The target was a bacterial acetyltransferase of the GNAT family.

Target sequence: MIVREYRKSDLPEISRLFYNTIHQINSRDYIREQIEAWAAEIKDELFWQERFRNDLVYVVETNHSIVGFTNFKTTGYIDCFYVHHQWQGQGVGSLLIKKIESEARKQQISLLFLEASITAMPFFKAKGFVVIREQERLYNGCRFKQFYLEKSFII

Starting minibinder sequence: MTRKERVSQYMRNMKQVLANNPEVSEEIKKEIKELLKELEEEVEKGPTEESYDRLMDKHIDILQKVASQ

Here is the predicted structure of the unmutated complex.
């Protein structure tokens, strides 16, 4: 498994990975209505190009397949963080976090932050993120419980 | 981390966000500068639970605005 910068040619796999992980993994913690509000359809390339605009975007590749991706901003915001549903618990997320933290140090980003799903929150806690508060997001007509997490560095 | 240490971390983070993101709107830059002034004052005074919670909420709100640009 290797971590690399994304390419536009990765977007079809990223789209399928996003859809499948939400429907296969996040569905354990969210009801059908919420899953449909989150990912009713496979997002097109324009959605991702806009979502990734001005972001640092990394993928984990193994055997020519994308098994994880993340995008984050130089403000320290981690936006998307997804691991392929068939590759859960195999160190893919750890590789992505390690890459984010390495890049944060290079960019002199002193604090990483994100809004984690119920599903993702335990992973980020295990990586040294601190839950600062619980919150609720209204998205496509559904309410989602989220956790605001931070991880600070001394640079 | 103590409340004072956390407030100091927010101050460093706001300074760095301002320095590293010159393209954020002038409105957001103004909010960051106002929060920096409050953070500096509160570190000197020693934050209470109430002042820390208020500053934490402002810090989160600004970061979420920057993230949505």
């Amino acid at each position: 498994m290797i971590v690399r910068e994304y390419r536009k040619s990765d977007l079809p796999e990223i789209s399928r990975l996003f859809y499948n992980t939400i429907h296969q993994i996040n569905s354990r913690d969210y009801i059908r209505e919420q899953i449909e509000a989150w990912a009713a359809e496979i997002k097109d390339e324009l959605f991702w190009q806009e979502r990734f605009r001005n972001d640092l975007v990394y993928v984990v590749e193994t055997n020519h397949s994308i098994v994880g991706f993340t995008n984050f901003k130089t403000t320290g915001y981690i936006d998307c963080f997804y691991v392929h549903h068939q590759w859960q618990g195999q160190g893919v997320g750890s590789l992505l976090i390690k890459k984010i933290e390495s890049e944060a140090r290079k960019q002199q980003i002193s604090l990483l932050f994100l809004e984690a799903s119920i599903t993702a929150m335990p992973f980020f806690k295990a990586k040294g993120f601190v839950v600062i508060r619980e919150q609720e997001r209204l998205y496509n007509g559904c309410r989602f419980k989220q956790f605001y997490l931070e991880k600070s560095f001394i640079i | 981390m103590t409340r004072k240490e956390r407030v100091s971390q927010y101050m460093r983070n706001m300074k760095q966000v301002l320095a590293n993101n010159p393209e954020v709107s002038e409105e957001i830059k103004k909010e960051i500068k106002e929060l920096l002034k409050e953070l500096e004052e509160e570190v000197e005074k020693g934050p209470t639970e109430e002042s820390y919670d208020r500053l934490m909420d402002k810090h989160i709100d600004i970061l979420q605005k920057v993230a949505s640009q």

All structures and binding effects here were computed, so read them as predictions rather than measurements.

The first design made the substitution Ile60→Ala in the binder's third helix, where isoleucine had rested against the target's Arg133 and Tyr148. The modelled interaction got much stronger, and this became the current lead. Alanine kept the Tyr148 contact, while binder Tyr10 gained a hydrogen bond and packing with target Glu150, and binder His59 reached target Leu111. The smaller side chain probably let the surrounding residues settle closer.

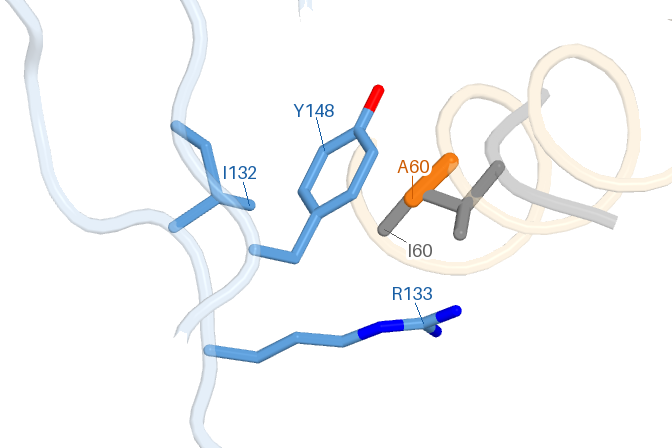
Ile60→Ala, with the old side chain in gray, the new one in orange, and target Ile132, Arg133 and Tyr148 in blue. Each close-up shows one of several predicted models, with close polar atoms joined by dashes; the description keeps to bonds found in a majority of the models.

Next came Asn21→Gln, Asp61→Arg and Ala67→Leu together. In the current lead, the loop residue Asn21 only grazed target Thr74 and Thr75, Asp61 formed a salt bridge with target Arg133, and Ala67 lay against target Tyr77 and Phe113. The design was far inferior by the score and could not be placed reliably on the target. Repulsion between the arginines or crowding by leucine could have contributed, but neither was isolated.

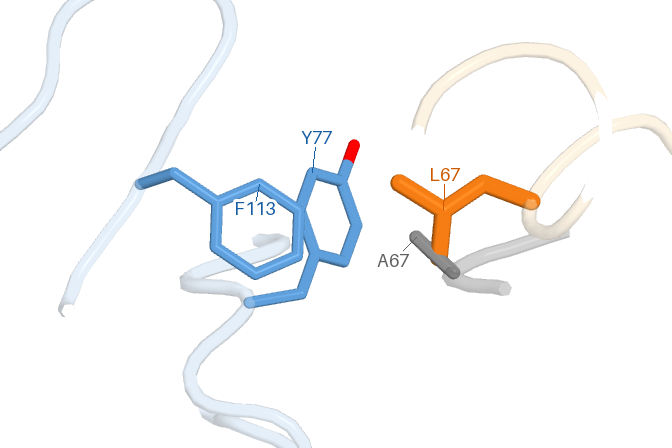
Ala67→Leu beside target Tyr77 and Phe113.

Asn21→His changed only that loop position, with its faint contact to target Thr74 and Thr75. This design was superior by the score and became the current lead. Histidine packed against both threonines, and binder Gln64 gained packing with target Glu115. The ring's broader surface may have covered this target loop better than the small amide had.

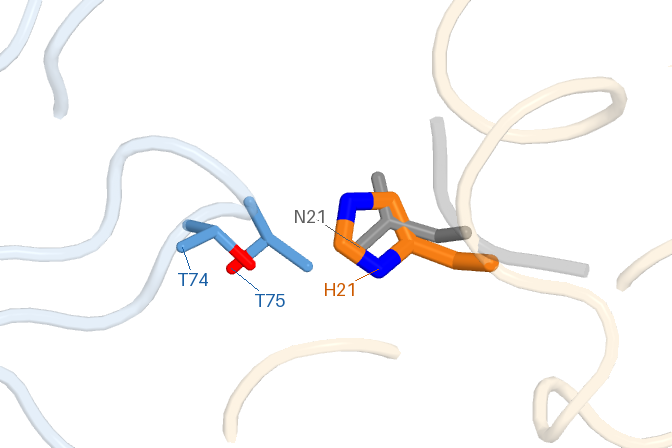
Asn21→His next to target Thr74 and Thr75.

Asp61→Gln removed the charge from the third-helix residue that paired with target Arg133. The modelled interaction got weaker. Glutamine hardly met the arginine, and binder Tyr10 lost its packing with target Glu150. Giving up the salt bridge was the likely cost.

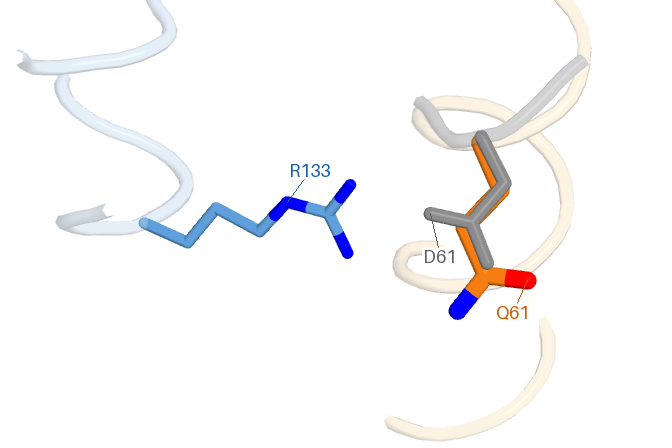
Asp61→Gln and target Arg133.

Another design combined Asn13→Val, Ala60→Glu and Gln64→His. Asn13, in the first helix, had brushed target Ser110 and Leu111. Ala60 and Gln64 both touched target Tyr148, and Gln64 also hydrogen-bonded to target Glu115, Arg133 and Gln135. By the score the result was far inferior, with no dependable binding arrangement. Added bulk at 60 and disrupted hydrogen bonds at 64 were both plausible causes.

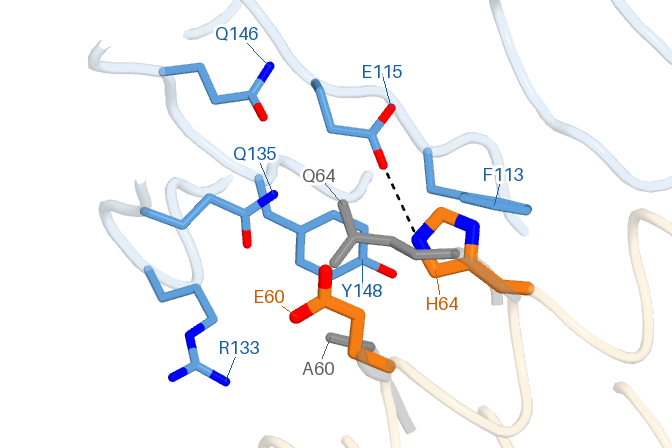
Gln64→His and Ala60→Glu among target residues including Glu115, Arg133, Gln135 and Tyr148.

With Ala60→Val, a branched side chain replaced the methyl group lying against target Tyr148. This weakened the modelled interaction. Valine touched target Arg133 as well as Tyr148, but binder Tyr10 and His59 lost their packing with target Glu150 and Leu111, respectively, and binder Gln16 lost a hydrogen bond to target Ser110. As with isoleucine, bulk here seemed to hold other parts of the interface apart.

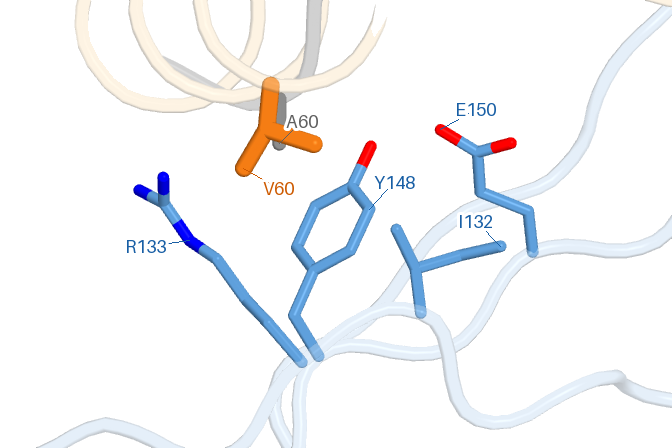
Ala60→Val with target Ile132, Arg133, Tyr148 and Glu150.

Asp57→Gln neutralized the third helix's other salt bridge to target Arg133. The design was about level by the score and was not kept. Glutamine hydrogen-bonded to the arginine, although binder Gln9 lost its hydrogen bonds to target Ser110 and binder Tyr10 its packing with target Glu150. A neutral polar partner apparently sufficed at 57, where the same substitution at 61 had not.

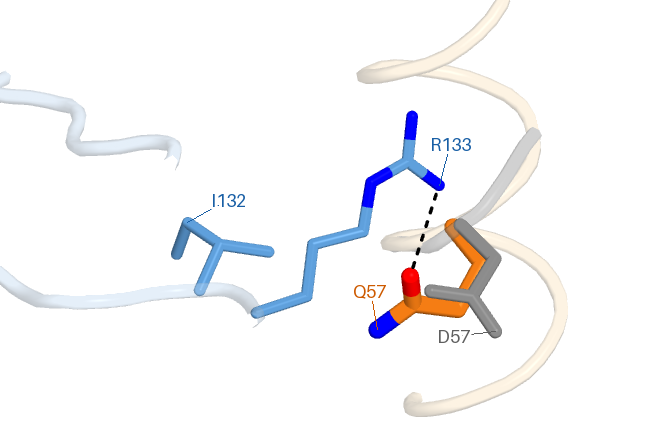
Asp57→Gln near target Ile132 and Arg133.

Arg6→Asp, Asn13→Gly and Leu63→Tyr were then made at once. Arg6, in the first helix, had skimmed target Val130, Glu150 and Ser152, Asn13 had lightly touched target Ser110 and Leu111, and Leu63, in the third helix, had leaned on target Phe113. The modelled interaction got much weaker, and the binder's placement became uncertain. An acid near Glu150, a helix-loosening glycine or an oversized ring could each have been responsible.

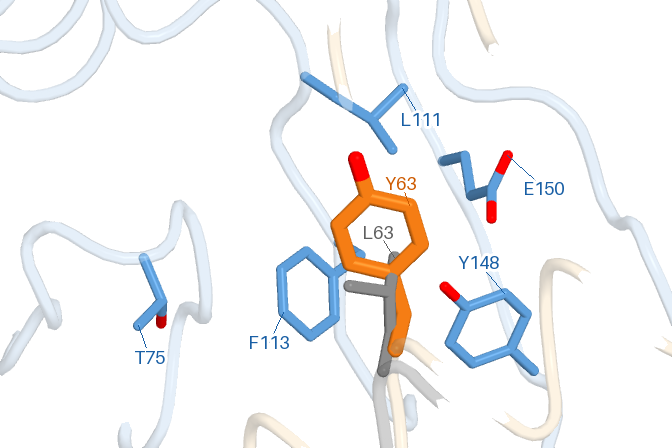
Leu63→Tyr amid target Thr75, Leu111, Phe113, Tyr148 and Glu150.

At the binder's N-terminus, Met1→Ile replaced a residue in marginal contact with target Ser152. The modelled interaction was essentially unchanged, so methionine stayed. Isoleucine found no consistent partner, and binder Gln9 shifted its hydrogen bonding from target Ser110 to Ser152. The terminus probably contributed little either way.

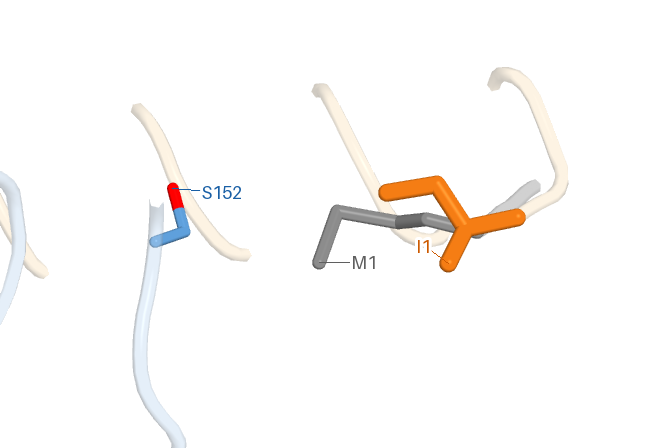
Met1→Ile and target Ser152.

Tyr10→Phe, Met56→Phe and Leu63→Phe spanned the first and third helices. Tyr10 had touched target Leu111 and hydrogen-bonded to target Glu150, while Met56 and Leu63 had packed against target Ile132 and Phe113, respectively. This combination was far inferior by the score and yielded no trustworthy complex. It removed a hydrogen-bonding hydroxyl and put rigid rings in place of flexible chains, any of which might have spoiled the fit.

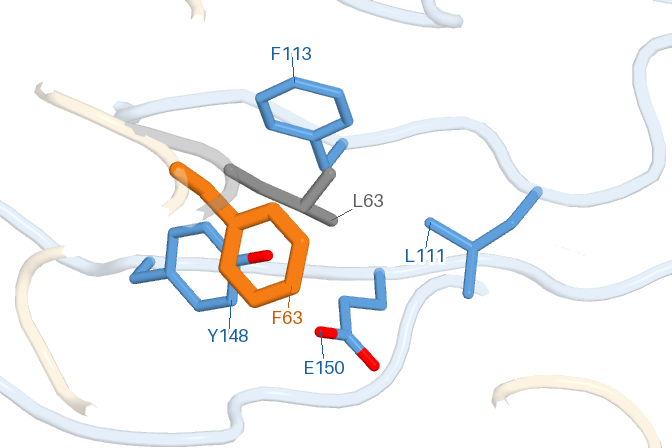
Leu63→Phe, overlaid on the earlier design's pose, with target Leu111, Phe113, Tyr148 and Glu150.

Asp61→Glu kept the negative charge facing target Arg133 but lengthened the side chain by one carbon. The modelled interaction weakened. Glutamate made only glancing contact with the arginine, and binder Gln64 lost its packing with target Glu115. Since glutamine had also lost the salt bridge, the pairing appeared to depend on aspartate's shorter reach, and charge alone was not enough.

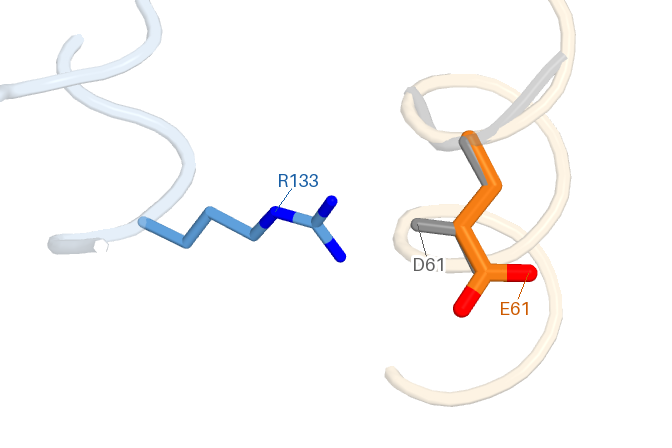
Asp61→Glu beside target Arg133.

Leu63→Glu put an acid where leucine had met the ring of target Phe113. The design was far inferior by the score. Glutamate still touched the ring, binder Arg6 gained a salt bridge to target Glu150, and binder Ala60 reached target Arg133. However, binder Gln9 and Gln16 lost hydrogen bonds to the target backbone at Ser110 and Gln108, respectively. A likely penalty was stripping water from a charged group to set it against a nonpolar surface.

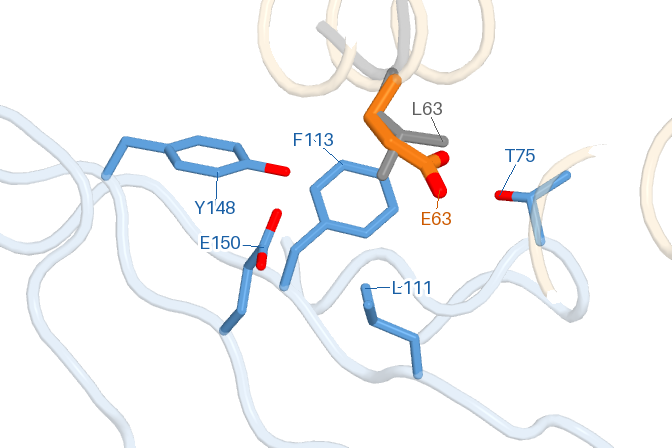
Leu63→Glu with target Phe113 and nearby Thr75, Leu111, Tyr148 and Glu150.

Gln64→Ser shortened the third-helix residue that hydrogen-bonded to target Glu115, Arg133 and Gln135 and lay against target Tyr148. A weaker modelled interaction followed. Serine kept only faint contact with Glu115, Arg133 and Tyr148. Although polar, it was presumably too short to span the partners that glutamine's amide had linked.

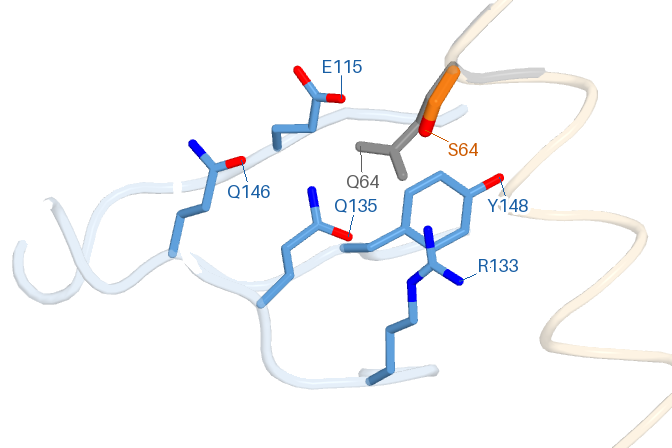
Gln64→Ser facing target Glu115, Arg133, Gln135, Gln146 and Tyr148.

The next design carried Arg6→Ile, Gln9→Tyr and Asp61→Gln. Arg6 had loosely touched target Val130, Glu150 and Ser152. Gln9, a turn further along the first helix, had hydrogen-bonded to target Ser110 and packed against Ser152, and Asp61 had paired with target Arg133. The modelled interaction got much weaker, leaving no reliable picture of the contacts. Asp61→Gln had cost less alone, suggesting that one or both first-helix substitutions added to the loss.

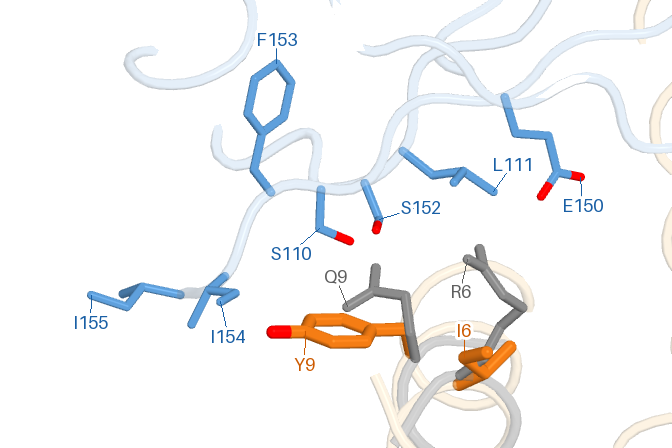
Gln9→Tyr and Arg6→Ile near target residues including Ser110, Glu150 and Ser152.

Near the end of the third helix, Val66→Ala trimmed a side chain that rested on target Thr75. The score hardly moved, and valine was retained. Alanine made no lasting contact with the target, which suggested that the packing at this position was dispensable.

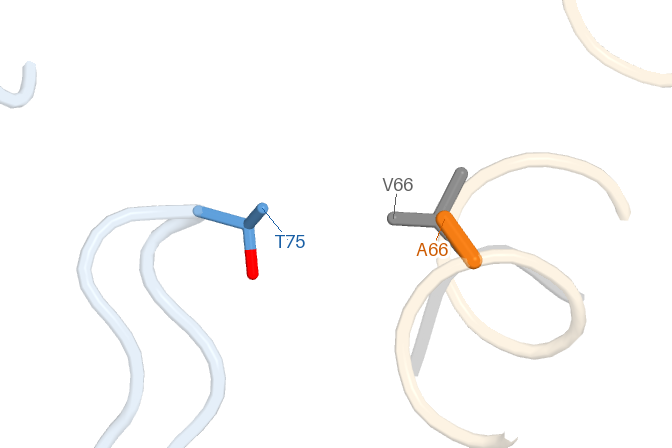
Val66→Ala and target Thr75.

Gln9→Leu, Asp57→Asn and Leu63→Met came as a set. Gln9 had contacted target Ser110 and Ser152, Asp57 had formed a salt bridge with target Arg133, and Leu63 had packed against target Phe113. The design was superior by the score, and all three substitutions passed into the current lead.

Leu9 kept the Ser152 contact without the hydrogen bonds to Ser110, Asn57 hydrogen-bonded to Arg133 through both backbone and side chain, and Met63 stayed on Phe113. Binder Arg6 gained a salt bridge to target Glu150 and binder Ala60 met Arg133, while binder Tyr10 and His59 came away from target Leu111. Flexible, nonpolar methionine may have helped the helices resettle, but no single substitution could be credited.

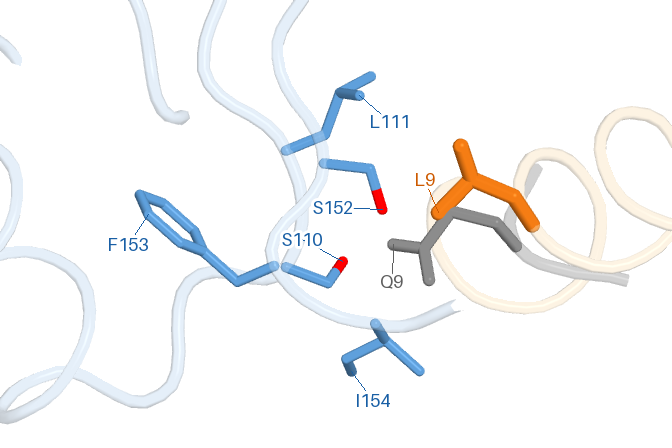
Gln9→Leu with target Ser110, Leu111, Ser152, Phe153 and Ile154.

Leu9→Phe, Tyr10→Arg and Met56→Ile altered residues that touched target Ser152, Glu150 and Ile132, respectively. The modelled interaction stayed about as strong, and the current lead stood. Phe9 additionally reached target Ser110 and Leu111, and Arg10 formed a salt bridge with Glu150 as binder Arg6 lost its own. Ile56 scarcely reached Ile132, binder Asn13 left Leu111, and binder Gln16 lost its bond to the Ser110 backbone. The gains and losses may simply have cancelled.

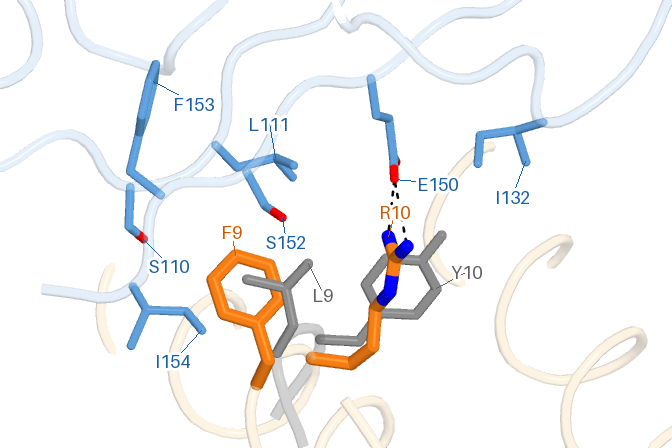
Leu9→Phe and Tyr10→Arg among target residues including Ser110, Leu111, Glu150 and Ser152.

Ala67→Pro changed the small third-helix residue lying against target Tyr77 and Phe113. By the score, this design was far inferior. Proline kept both contacts and added target Lys73, so the contacts did not explain the drop. Because proline lacks the backbone NH that a helix uses for hydrogen bonding, it may have strained the end of the helix.

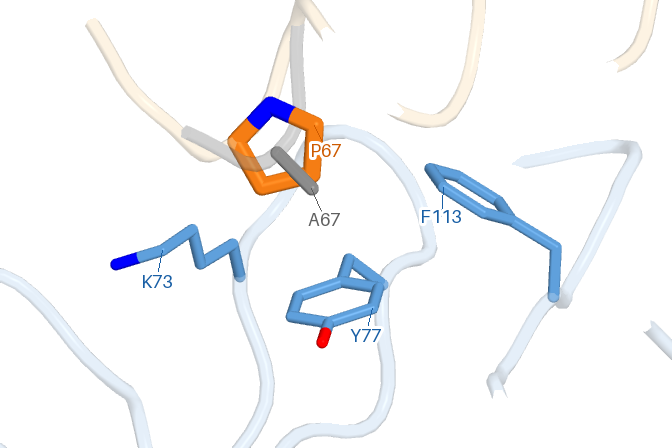
Ala67→Pro beside target Lys73, Tyr77 and Phe113.

In the first helix, Arg12→Gln replaced a side chain that lay on target Ile154. The design was comparable by the score and was not adopted. Glutamine only brushed target Ser110, binder Gln16 lost its bond to that serine's backbone, and binder Ala60 lost its packing with target Arg133. These contacts apparently mattered little here.

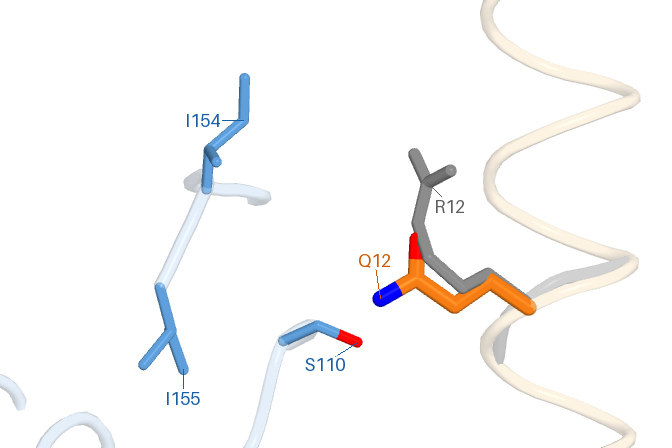
Arg12→Gln near target Ser110, Ile154 and Ile155.

The best design overall combined Gln9→Leu, Asn21→His, Asp57→Asn, Ile60→Ala and Leu63→Met. It was far superior to the starting binder by the score, and its interface was predicted with confidence.

Final sequence: MTRKERVSLYMRNMKQVLANHPEVSEEIKKEIKELLKELEEEVEKGPTEESYDRLMNKHADIMQKVASQ

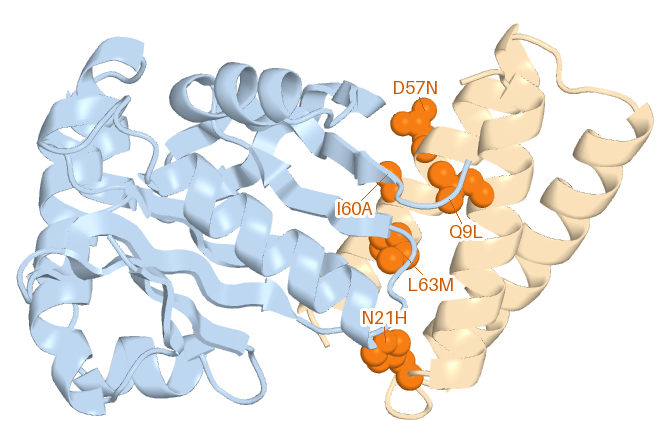
The final complex, with the target in pale blue, the binder in pale orange, and side chains that differ from the start as orange spheres.

The predictions favored a third helix fitted closely to the target's strands around Phe113, Arg133 and Tyr148. Binder position 60 did best when small, with alanine superior to both valine and isoleucine. Position 61 favored aspartate for its salt bridge to target Arg133, and position 64 favored glutamine, long enough to link target Glu115, Arg133 and Gln135. Position 63 suited a nonpolar leucine or methionine against target Phe113, while position 57 accepted a neutral amide that still hydrogen-bonded to Arg133.

Beyond that helix, the predictions favored histidine at binder position 21, against target Thr74 and Thr75. In the best design, binder Arg6, Tyr10 and His59 engaged target Glu150, and binder Gln16 hydrogen-bonded to the target loop at Gln108 and Ser110, though none of these binder residues was changed alone. Binder positions 1, 12 and 66 tolerated the substitutions tried.

The models argued against bulk at 60, a longer side chain at 61, an acid at 63, a short side chain at 64 and proline at 67. Aromatic rings at 63 were also suspect, but appeared only alongside other substitutions. Overall, the predictions favored side chains sized to let their neighbors reach the target too.